# A minibinder against a SpoU-type RNA methyltransferase

The target is a SpoU-type tRNA/rRNA methyltransferase domain-containing protein from the bacterial candidate phyla.

Target sequence: MHSLHFVAVNIRSAHNVGSLFRTADALGVAKIWLTGYTPTPEHAQVKKTALGAETSVPWEHVTDPIECLERLRRDGVRLVALEKADRSTDLADYVPVFPIALVLGNEVDGLTTMQIARCDEVVSIRQHGKKESLNVTIAAAIAAWGILNR

The starting design is a helical minibinder of 94 residues: QSDQRRLLRALQRLADSDSDDEEEFSERFSELADAAERYFRRRKEERGLRDAERSFMSFASLFQFALDMLRGDEEDNDRYFDDLIRFYRRLLRQ

A model of the two together, with the target as the first chain:
Amino acid sequence: MHSLHFVAVNIRSAHNVGSLFRTADALGVAKIWLTGYTPTPEHAQVKKTALGAETSVPWEHVTDPIECLERLRRDGVRLVALEKADRSTDLADYVPVFPIALVLGNEVDGLTTMQIARCDEVVSIRQHGKKESLNVTIAAAIAAWGILNR
Amino acid sequence: QSDQRRLLRALQRLADSDSDDEEEFSERFSELADAAERYFRRRKEERGLRDAERSFMSFASLFQFALDMLRGDEEDNDRYFDDLIRFYRRLLRQ
């Protein structure tokens, strides 16, 4: 079974969370885990941006991001951080092993070293331009499509 | 899977384009369209039309989302999206 989850770790922007729901709905992501201080669909701005996708895509809030990752691992889900790191694999070269949870970090700080250490793999999107980094929701969309459309 | 690799890299390059540089964006869109042609043609040949259509629909959704997030200008974005859809119709509806 080829299932993909999103795990949002301390995402700041309600707008980005709403966009993540639209992305998940469009691409067939099975569930979104909203962890830490990530806003949930109870927040008006998340609903406004998600445009109904929040009712189509299953989601759950978990206060402790590490607890969420541990639960998924115990359930046999492979944890894949979407982050720039020394051990990262370029998305274009990554070979998925399902089921997968794609772990998405904070807009400013990304994922902490501890959070990355809990992931089985680290995947990055290569950037060659002058942009500092892709918006997390765009990065998640590109990665999700690549993973789900082998 | 070299065709998927090339398509993903073209998509990454487009997403990395400077929002103020229309010529760069247009050039990278052309590269994306070429990579998409090879990918979806091969997918159709190997997995059939229904599978290729489903995959393209998800790709079109991704592309529309990327345009909205990267550019924000719906009028210019409509032209790029229409070009991609027109290309798909020629490729997959022969």
């Amino acid at each position: 079974m080829h299932s993909l989850h999103f795990v949002a770790v301390n995402i700041r922007s309600a707008h980005n969370v709403g966009s993540l729901f639209r992305t998940a709905d469009a691409l067939g992501v099975a569930k979104i885990w909203l962890t830490g201080y990530t806003p949930t669909p109870e927040h008006a701005q998340v609903k406004k941006t998600a445009l109904g996708a929040e009712t189509s895509v299953p989601w759950e809030h978990v206060t402790d991001p590490i607890e969420c990752l541990e639960r998924l691992r115990r359930d046999g889900v492979r944890l894949v951080a979407l982050e720039k790191a020394d051990r990262s694999t370029d998305l274009a070269d990554y070979v998925p092993v399902f089921p997968i949870a794609l772990v998405l970090g904070n807009e400013v700080d990304g994922l902490t070293t501890m959070q990355i250490a809990r992931c089985d793999e680290v995947v990055s999107i290569r950037q060659h331009g002058k942009k500092e980094s892709l918006n997390v929701t765009i990065a998640a969309a590109i990665a999700a499509w690549g993973i789900l459309n082998r | 899977q070299s065709d998927q690799r090339r398509l993903l890299r073209a998509l990454q390059r487009l997403a990395d384009s400077d929002s103020d540089d229309e010529e760069e964006f247009s050039e990278r869109f052309s590269e994306l369209a070429d990579a998409a042609e090879r990918y979806f043609r091969r997918r159709k040949e190997e997995r059939g039309l229904r599978d290729a259509e489903r995959s393209f629909m998800s790709f079109a959704s991704l592309f529309q989302f990327a345009l909205d997030m990267l550019r924000g200008d719906e009028e210019d974005n409509d032209r790029y999206f229409d070009d991609l859809i027109r290309f798909y119709r020629r490729l997959l509806r022969q």

The site centres on the target's C-terminal helix, which presents T137, I138, A141, I142, W145 and G146 before ending in a short tail bearing N149 and R150. Around it lie the target's helical residues S19 to L27, the stretch from D90 to D93, and a loop from I125 to N135.

All structures and outcomes here come from computation, not from measurement. Each variant makes one change to the binder and is compared with the current lead, the best design up to that point.

## 1. L62Y

In the L62Y variant, the binder's predicted hold on the target is much weaker. L62, in binder helix 3, rests against the target's A141, I142 and W145. With tyrosine, the binder cannot be placed reliably, so its new contacts are unknown. A rigid ring tipped with a hydroxyl is probably too large for this nonpolar space.

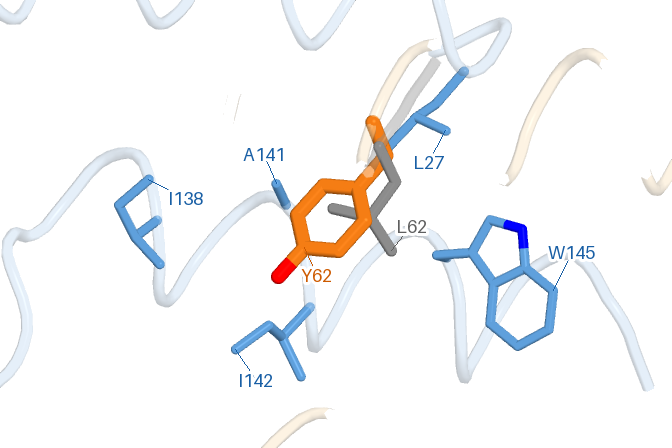
Close-up of L62Y, with the old side chain in gray, the new one in orange, and target residues L27, I138, A141, I142 and W145 in blue. The close-ups each come from a single predicted structure, whose polar contacts are dashed; a bond that most other predictions lack is treated as absent in the text.

## 2. A15W

It would seem that A15W leaves predicted affinity far lower. A15, in binder helix 1, makes a backbone hydrogen bond to the target's K131, and the variant yields no dependable model of the complex. Tryptophan has the same backbone groups, so the likelier trouble is finding room for its indole ring.

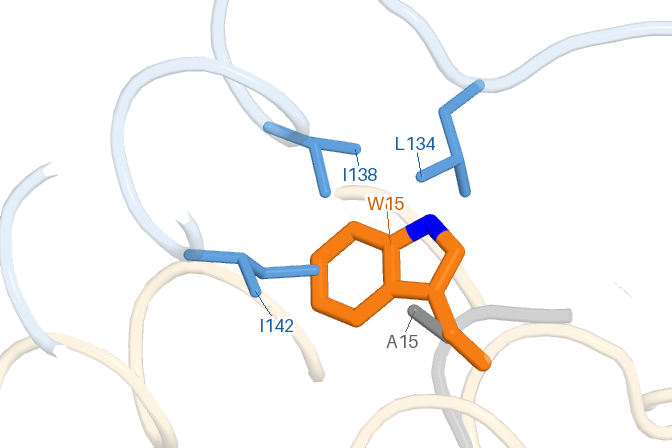
A15W is shown with target residues L134, I138 and I142.

## 3. L62A

If you make L62A in this binder, computed binding goes down sharply. Leucine reaches the target's A141, I142 and W145, whereas the alanine variant has no well-defined position on the target. A lone methyl group presumably leaves too much space unfilled, even though it is nonpolar.

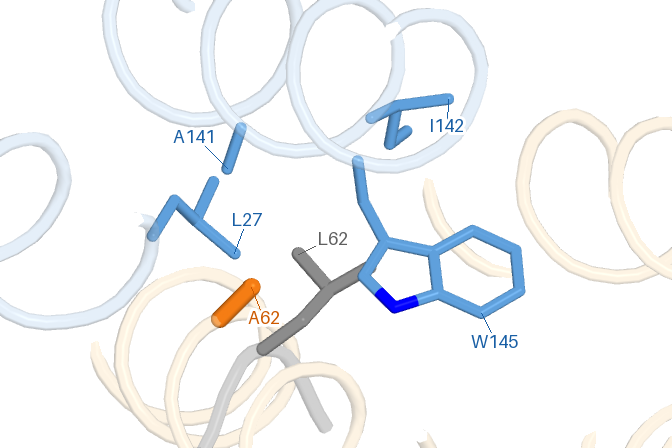
L62A is shown with target residues L27, A141, I142 and W145.

## 4. F59Q

F59Q: a much worse binder, by prediction. F59, in binder helix 3, lies against the target's W145, and with glutamine the docking becomes uncertain. A flexible, polar amide is costly to remove from water and is probably a poor substitute for a phenyl ring beside the indole.

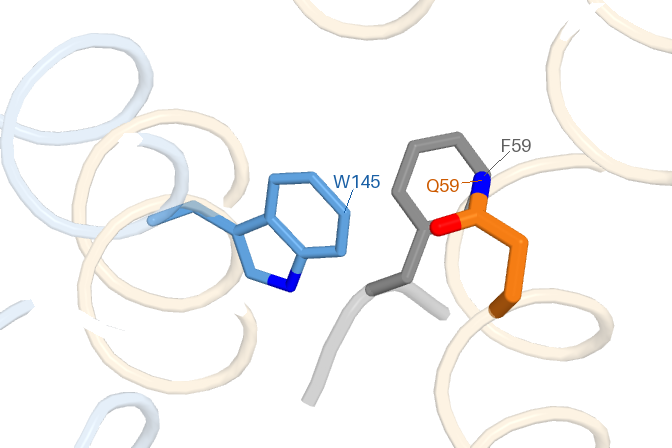
The F59Q variant is laid onto the earlier design's pose, beside target residue W145.

## 5. R43W

The R43W variant's predicted affinity decreases greatly. From binder helix 2, R43 hydrogen-bonds to the backbone of the target's N149 and R150. No trustworthy arrangement emerges for tryptophan, which may lack the reach and the multiple donors that arginine offers this tail.

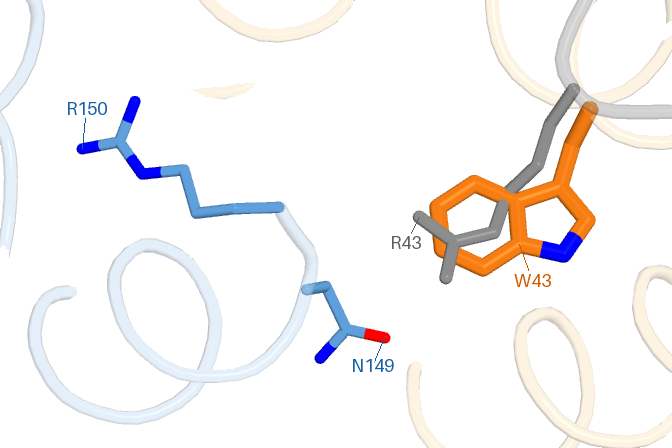
R43W is shown with target residues N149 and R150.

## 6. R43L

In terms of predicted binding, R43L is a long step backward from the current lead. The complex is again poorly defined, but a leucine side chain cannot replace arginine's hydrogen bonds to the target's N149 and R150. Since two hydrophobic residues of different size both fare badly, lost polar contact is a likelier cause than bulk.

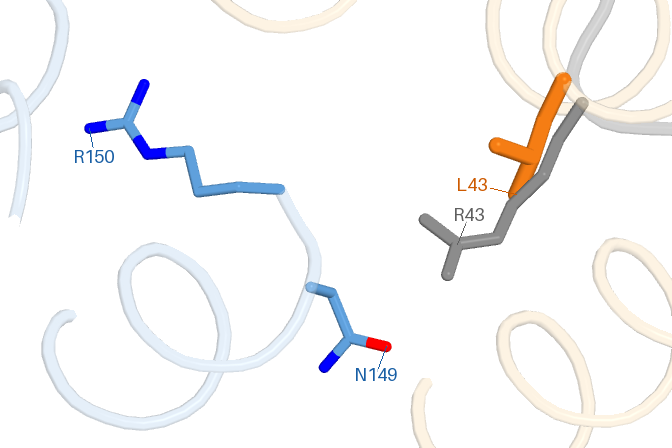
R43L is shown with target residues N149 and R150.

## 7. L62E

In the L62E variant, the binder's modelled hold is far weaker. Leucine's fit against the target's A141, I142 and W145 gives way to an uncertain placement. Keeping the original arrangement would probably mean burying a carboxylate among nonpolar groups. The starting design remains the current lead.

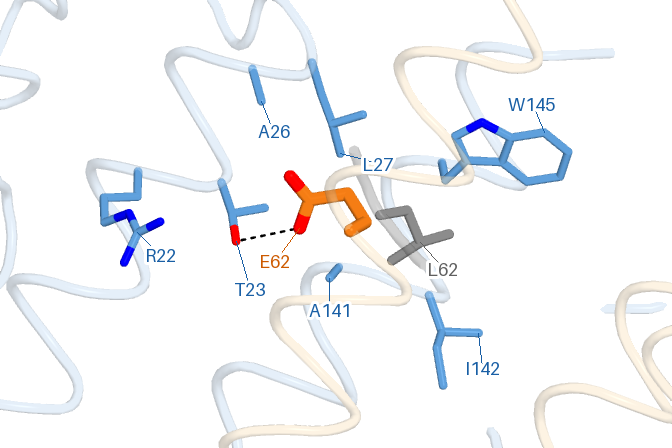
L62E is shown with target residues including L27, A141, I142 and W145.

## 8. A66I

It would seem that A66I leaves predicted affinity far higher. A66, in binder helix 3, has no consistent contact with the target, whereas isoleucine reaches the target's I142. The branched side chain plausibly fills a gap in the hydrophobic interface, outweighing the loss in this model of binder L11's contact with the same residue. This variant becomes the current lead.

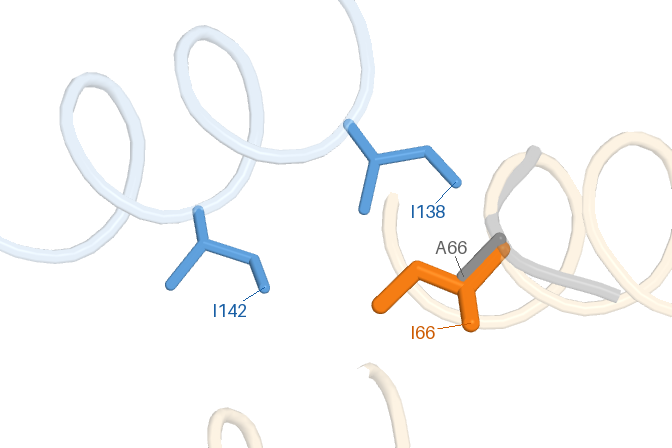
A66I is shown with target residues I138 and I142.

## 9. S58R

If you make S58R in this binder, predicted binding falls steeply. S58, in binder helix 3, hydrogen-bonds to the target's W145. Arginine loses that bond and only grazes the target's A26, L27 and W145, while binder L8 parts from target L91. The spot appears to suit a short polar group better than a long charged one.

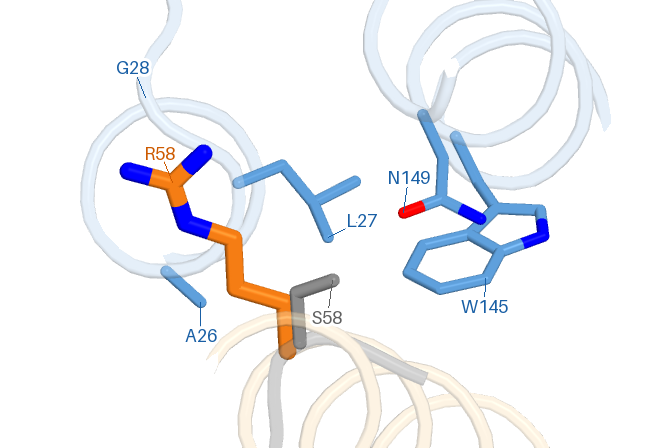
S58R is shown with target residues A26, L27, G28, W145 and N149.

## 10. L62V

L62V: a better binder, as computed. Valine keeps leucine's contacts with the target's A141 and W145 and exchanges I142 for L27, while binder L70 loses touch with target I138. Unlike tyrosine, alanine and glutamate, valine is both nonpolar and of moderate size, which may explain its fit. Binder I66 now covers target I142 and may make the shorter side chain affordable, although valine is not tested without it. The current lead becomes A66I/L62V.

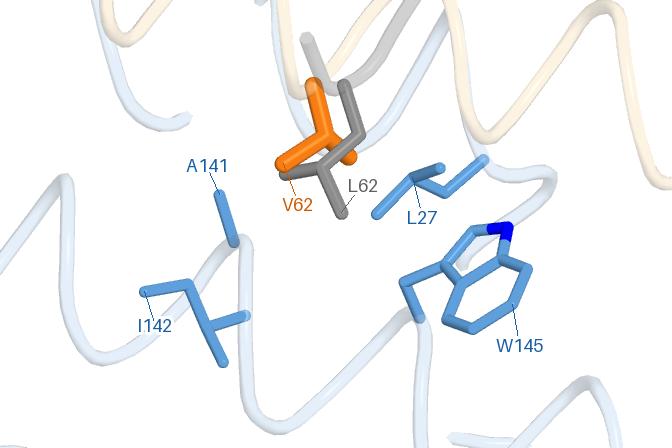
L62V is shown with target residues L27, A141, I142 and W145.

## 11. Y39F

The Y39F variant's predicted affinity is roughly maintained. Y39, in binder helix 2, leans on the target's W145 and hydrogen-bonds to the backbone of N149. Phenylalanine keeps the ring contact and gives up the bond, suggesting that the hydroxyl adds little. The current lead retains tyrosine.

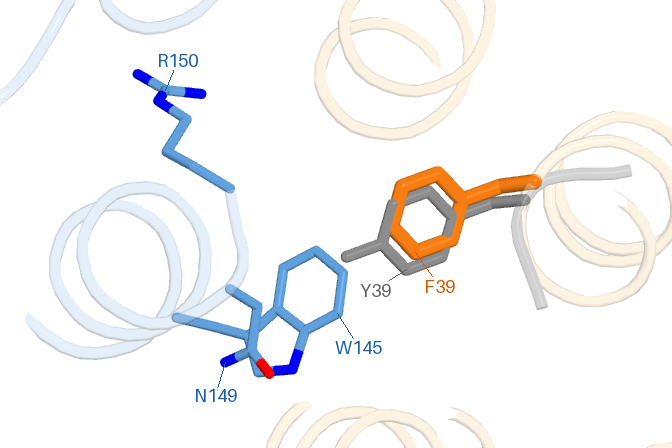
Y39F is shown with target residues W145, N149 and R150.

## 12. R9V

In terms of computed binding, R9V is neither a clear gain nor a clear loss. R9, in binder helix 1, forms a salt bridge with the target's D90 and touches A92, but also sits near the like charge of target R126. Valine merely brushes the target's A92 and H128. Elsewhere, binder D16 gains packing against target Q127, and binder L8 loses target L91. Removing an attraction and a repulsion together may roughly balance out. The change is not kept.

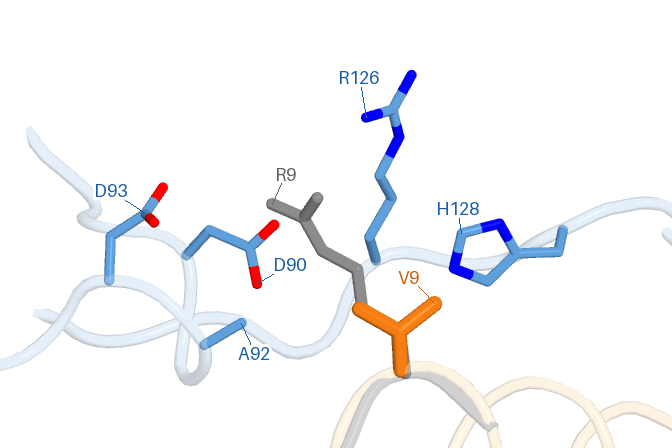
R9V is shown with target residues D90, A92, D93, R126 and H128.

## 13. Q4H

In the Q4H variant, the binder's predicted hold is stronger. Q4, in binder helix 1, hydrogen-bonds to the backbone of the target's G146 and N149, and both bonds to and rests on R150. Histidine keeps only the G146 hydrogen bond but lies against both G146 and R150. A compact ring may gain more through fit than it loses in polar bonds for which water competes. The current lead becomes A66I/L62V/Q4H.

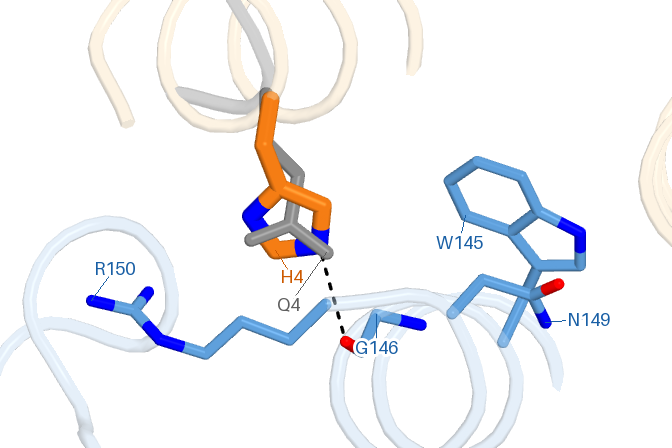
Q4H is shown with target residues W145, G146, N149 and R150.

## 14. D16Q

It would seem that D16Q leaves predicted affinity about where it was. D16, in binder helix 1, hydrogen-bonds to the target's Q127 and meets K131 through packing and a backbone hydrogen bond. Glutamine instead bonds to the backbone of the target's R126 and H128 and lies against Q127, H128 and L134. The two ways of engaging this loop appear comparable, and aspartate stays.

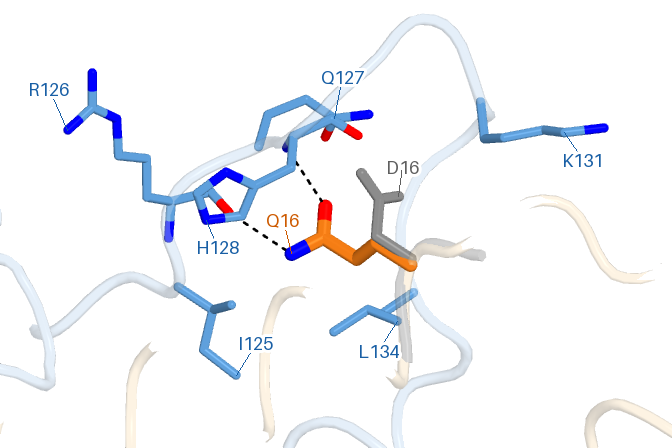
D16Q is shown with target residues including R126, Q127, H128, K131 and L134.

## 15. M57R

If you make M57R in this binder, modelled binding essentially stays put. Neither side chain at this helix 3 position engages the target persistently, which probably explains the indifference. A backbone hydrogen bond between binder S55 and target W145 disappears without evident cost. The change is set aside.

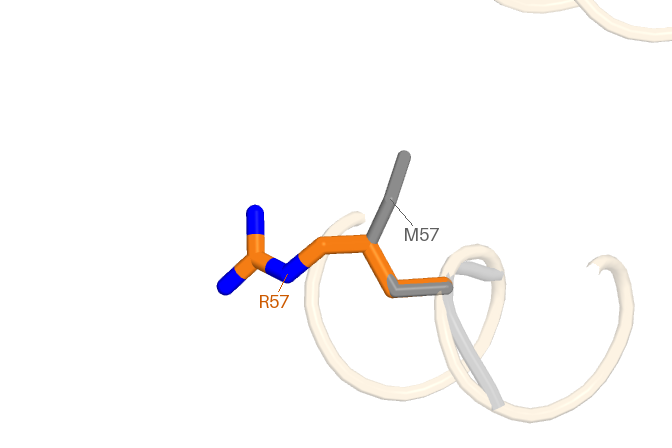
M57R is shown with no target residue near enough to draw.

## 16. L8V

L8V: no appreciable change in predicted binding. L8, in binder helix 1, contacts the target's L91, W145 and G146, while the shorter valine settles against L91 and A92. One nonpolar contact patch seems to stand in for another. Leucine is retained.

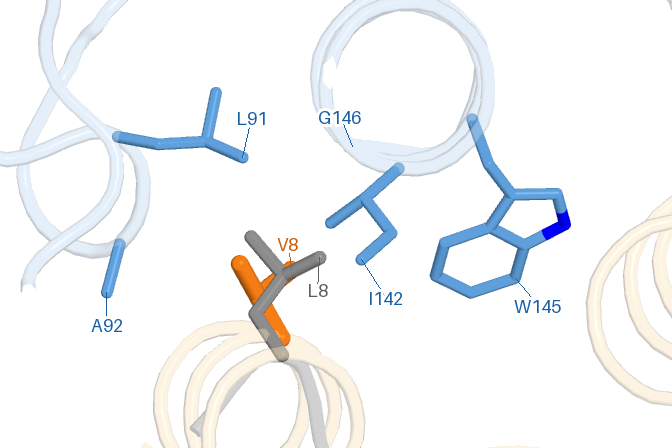
L8V is shown with target residues L91, A92, I142, W145 and G146.

## 17. E37A

The E37A variant's computed affinity is more or less maintained. E37, in binder helix 2, makes no lasting contact with the target, and neither does alanine. Both residues suit a helix, so there is presumably little to disturb. The current lead is unchanged.

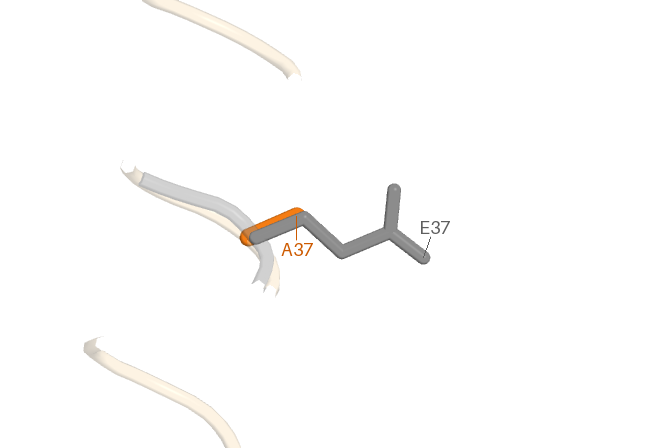
E37A is shown with no target residue close enough to include.

## 18. S55D

In terms of predicted binding, S55D is a large step backward from the current lead. S55, in binder helix 3, makes a backbone hydrogen bond with the target's W145 and also bonds to N149. Aspartate only skims those residues. Binder F40 also loses target W145, and binder R47 loses its bond to the backbone of target R150, although binder A15 regains its backbone bond to target K131. The larger, charged group probably unsettles the fit around the target's tail. Serine stays.

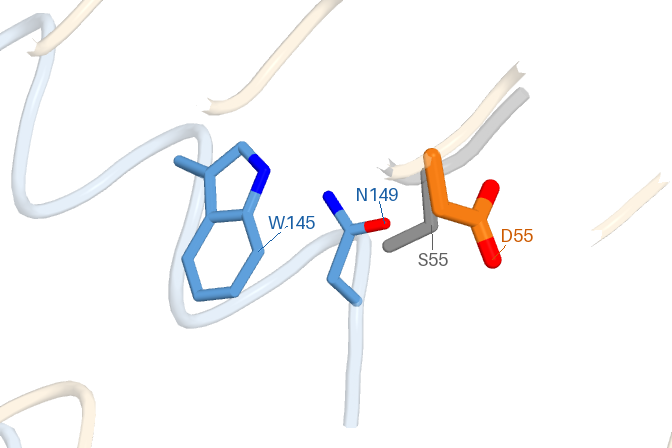
S55D is shown with target residues W145 and N149.

## The resulting design

The best design overall is Q4H/L62V/A66I. It is predicted to bind far better than the starting design, and its interface is modelled with confidence.

Final sequence: QSDHRRLLRALQRLADSDSDDEEEFSERFSELADAAERYFRRRKEERGLRDAERSFMSFASVFQFILDMLRGDEEDNDRYFDDLIRFYRRLLRQ

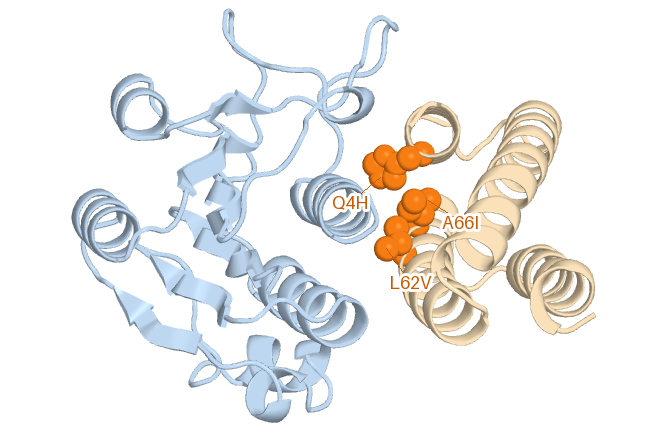
The whole final complex is shown with the target in pale blue, the binder in pale orange, and the Q4H/L62V/A66I side chains as orange spheres.

## What this target wants from a binder

The predictions favor a closely fitted nonpolar face along the target's C-terminal helix. Isoleucine at binder position 66, against target I142, gives the largest gain. Binder position 62 calls for a medium aliphatic side chain, with valine preferred to leucine when I66 is present. Binder F59 covers target W145 together with binder L7, L8, Y39 and F40. In the final model, binder F65 and M69 meet target I138, and binder L11 again meets target I142, though these three positions are untested.

Around this core, the predictions favor specific polar groups on the binder: small serines at 55 and 58 to bond with the target's N149 and W145, arginine at 43 to reach the backbone of the tail, and histidine at 4 against the target's G146 and R150. Binder positions 8, 9, 16, 37, 39 and 57 each tolerate the one alternative tried, without benefit.

The changes to avoid, by these predictions, are a bulky ring at binder position 15, hydrophobic replacements at 43, larger charged residues at 55 or 58, a polar amide at 59, and an aromatic, very small or acidic side chain at 62.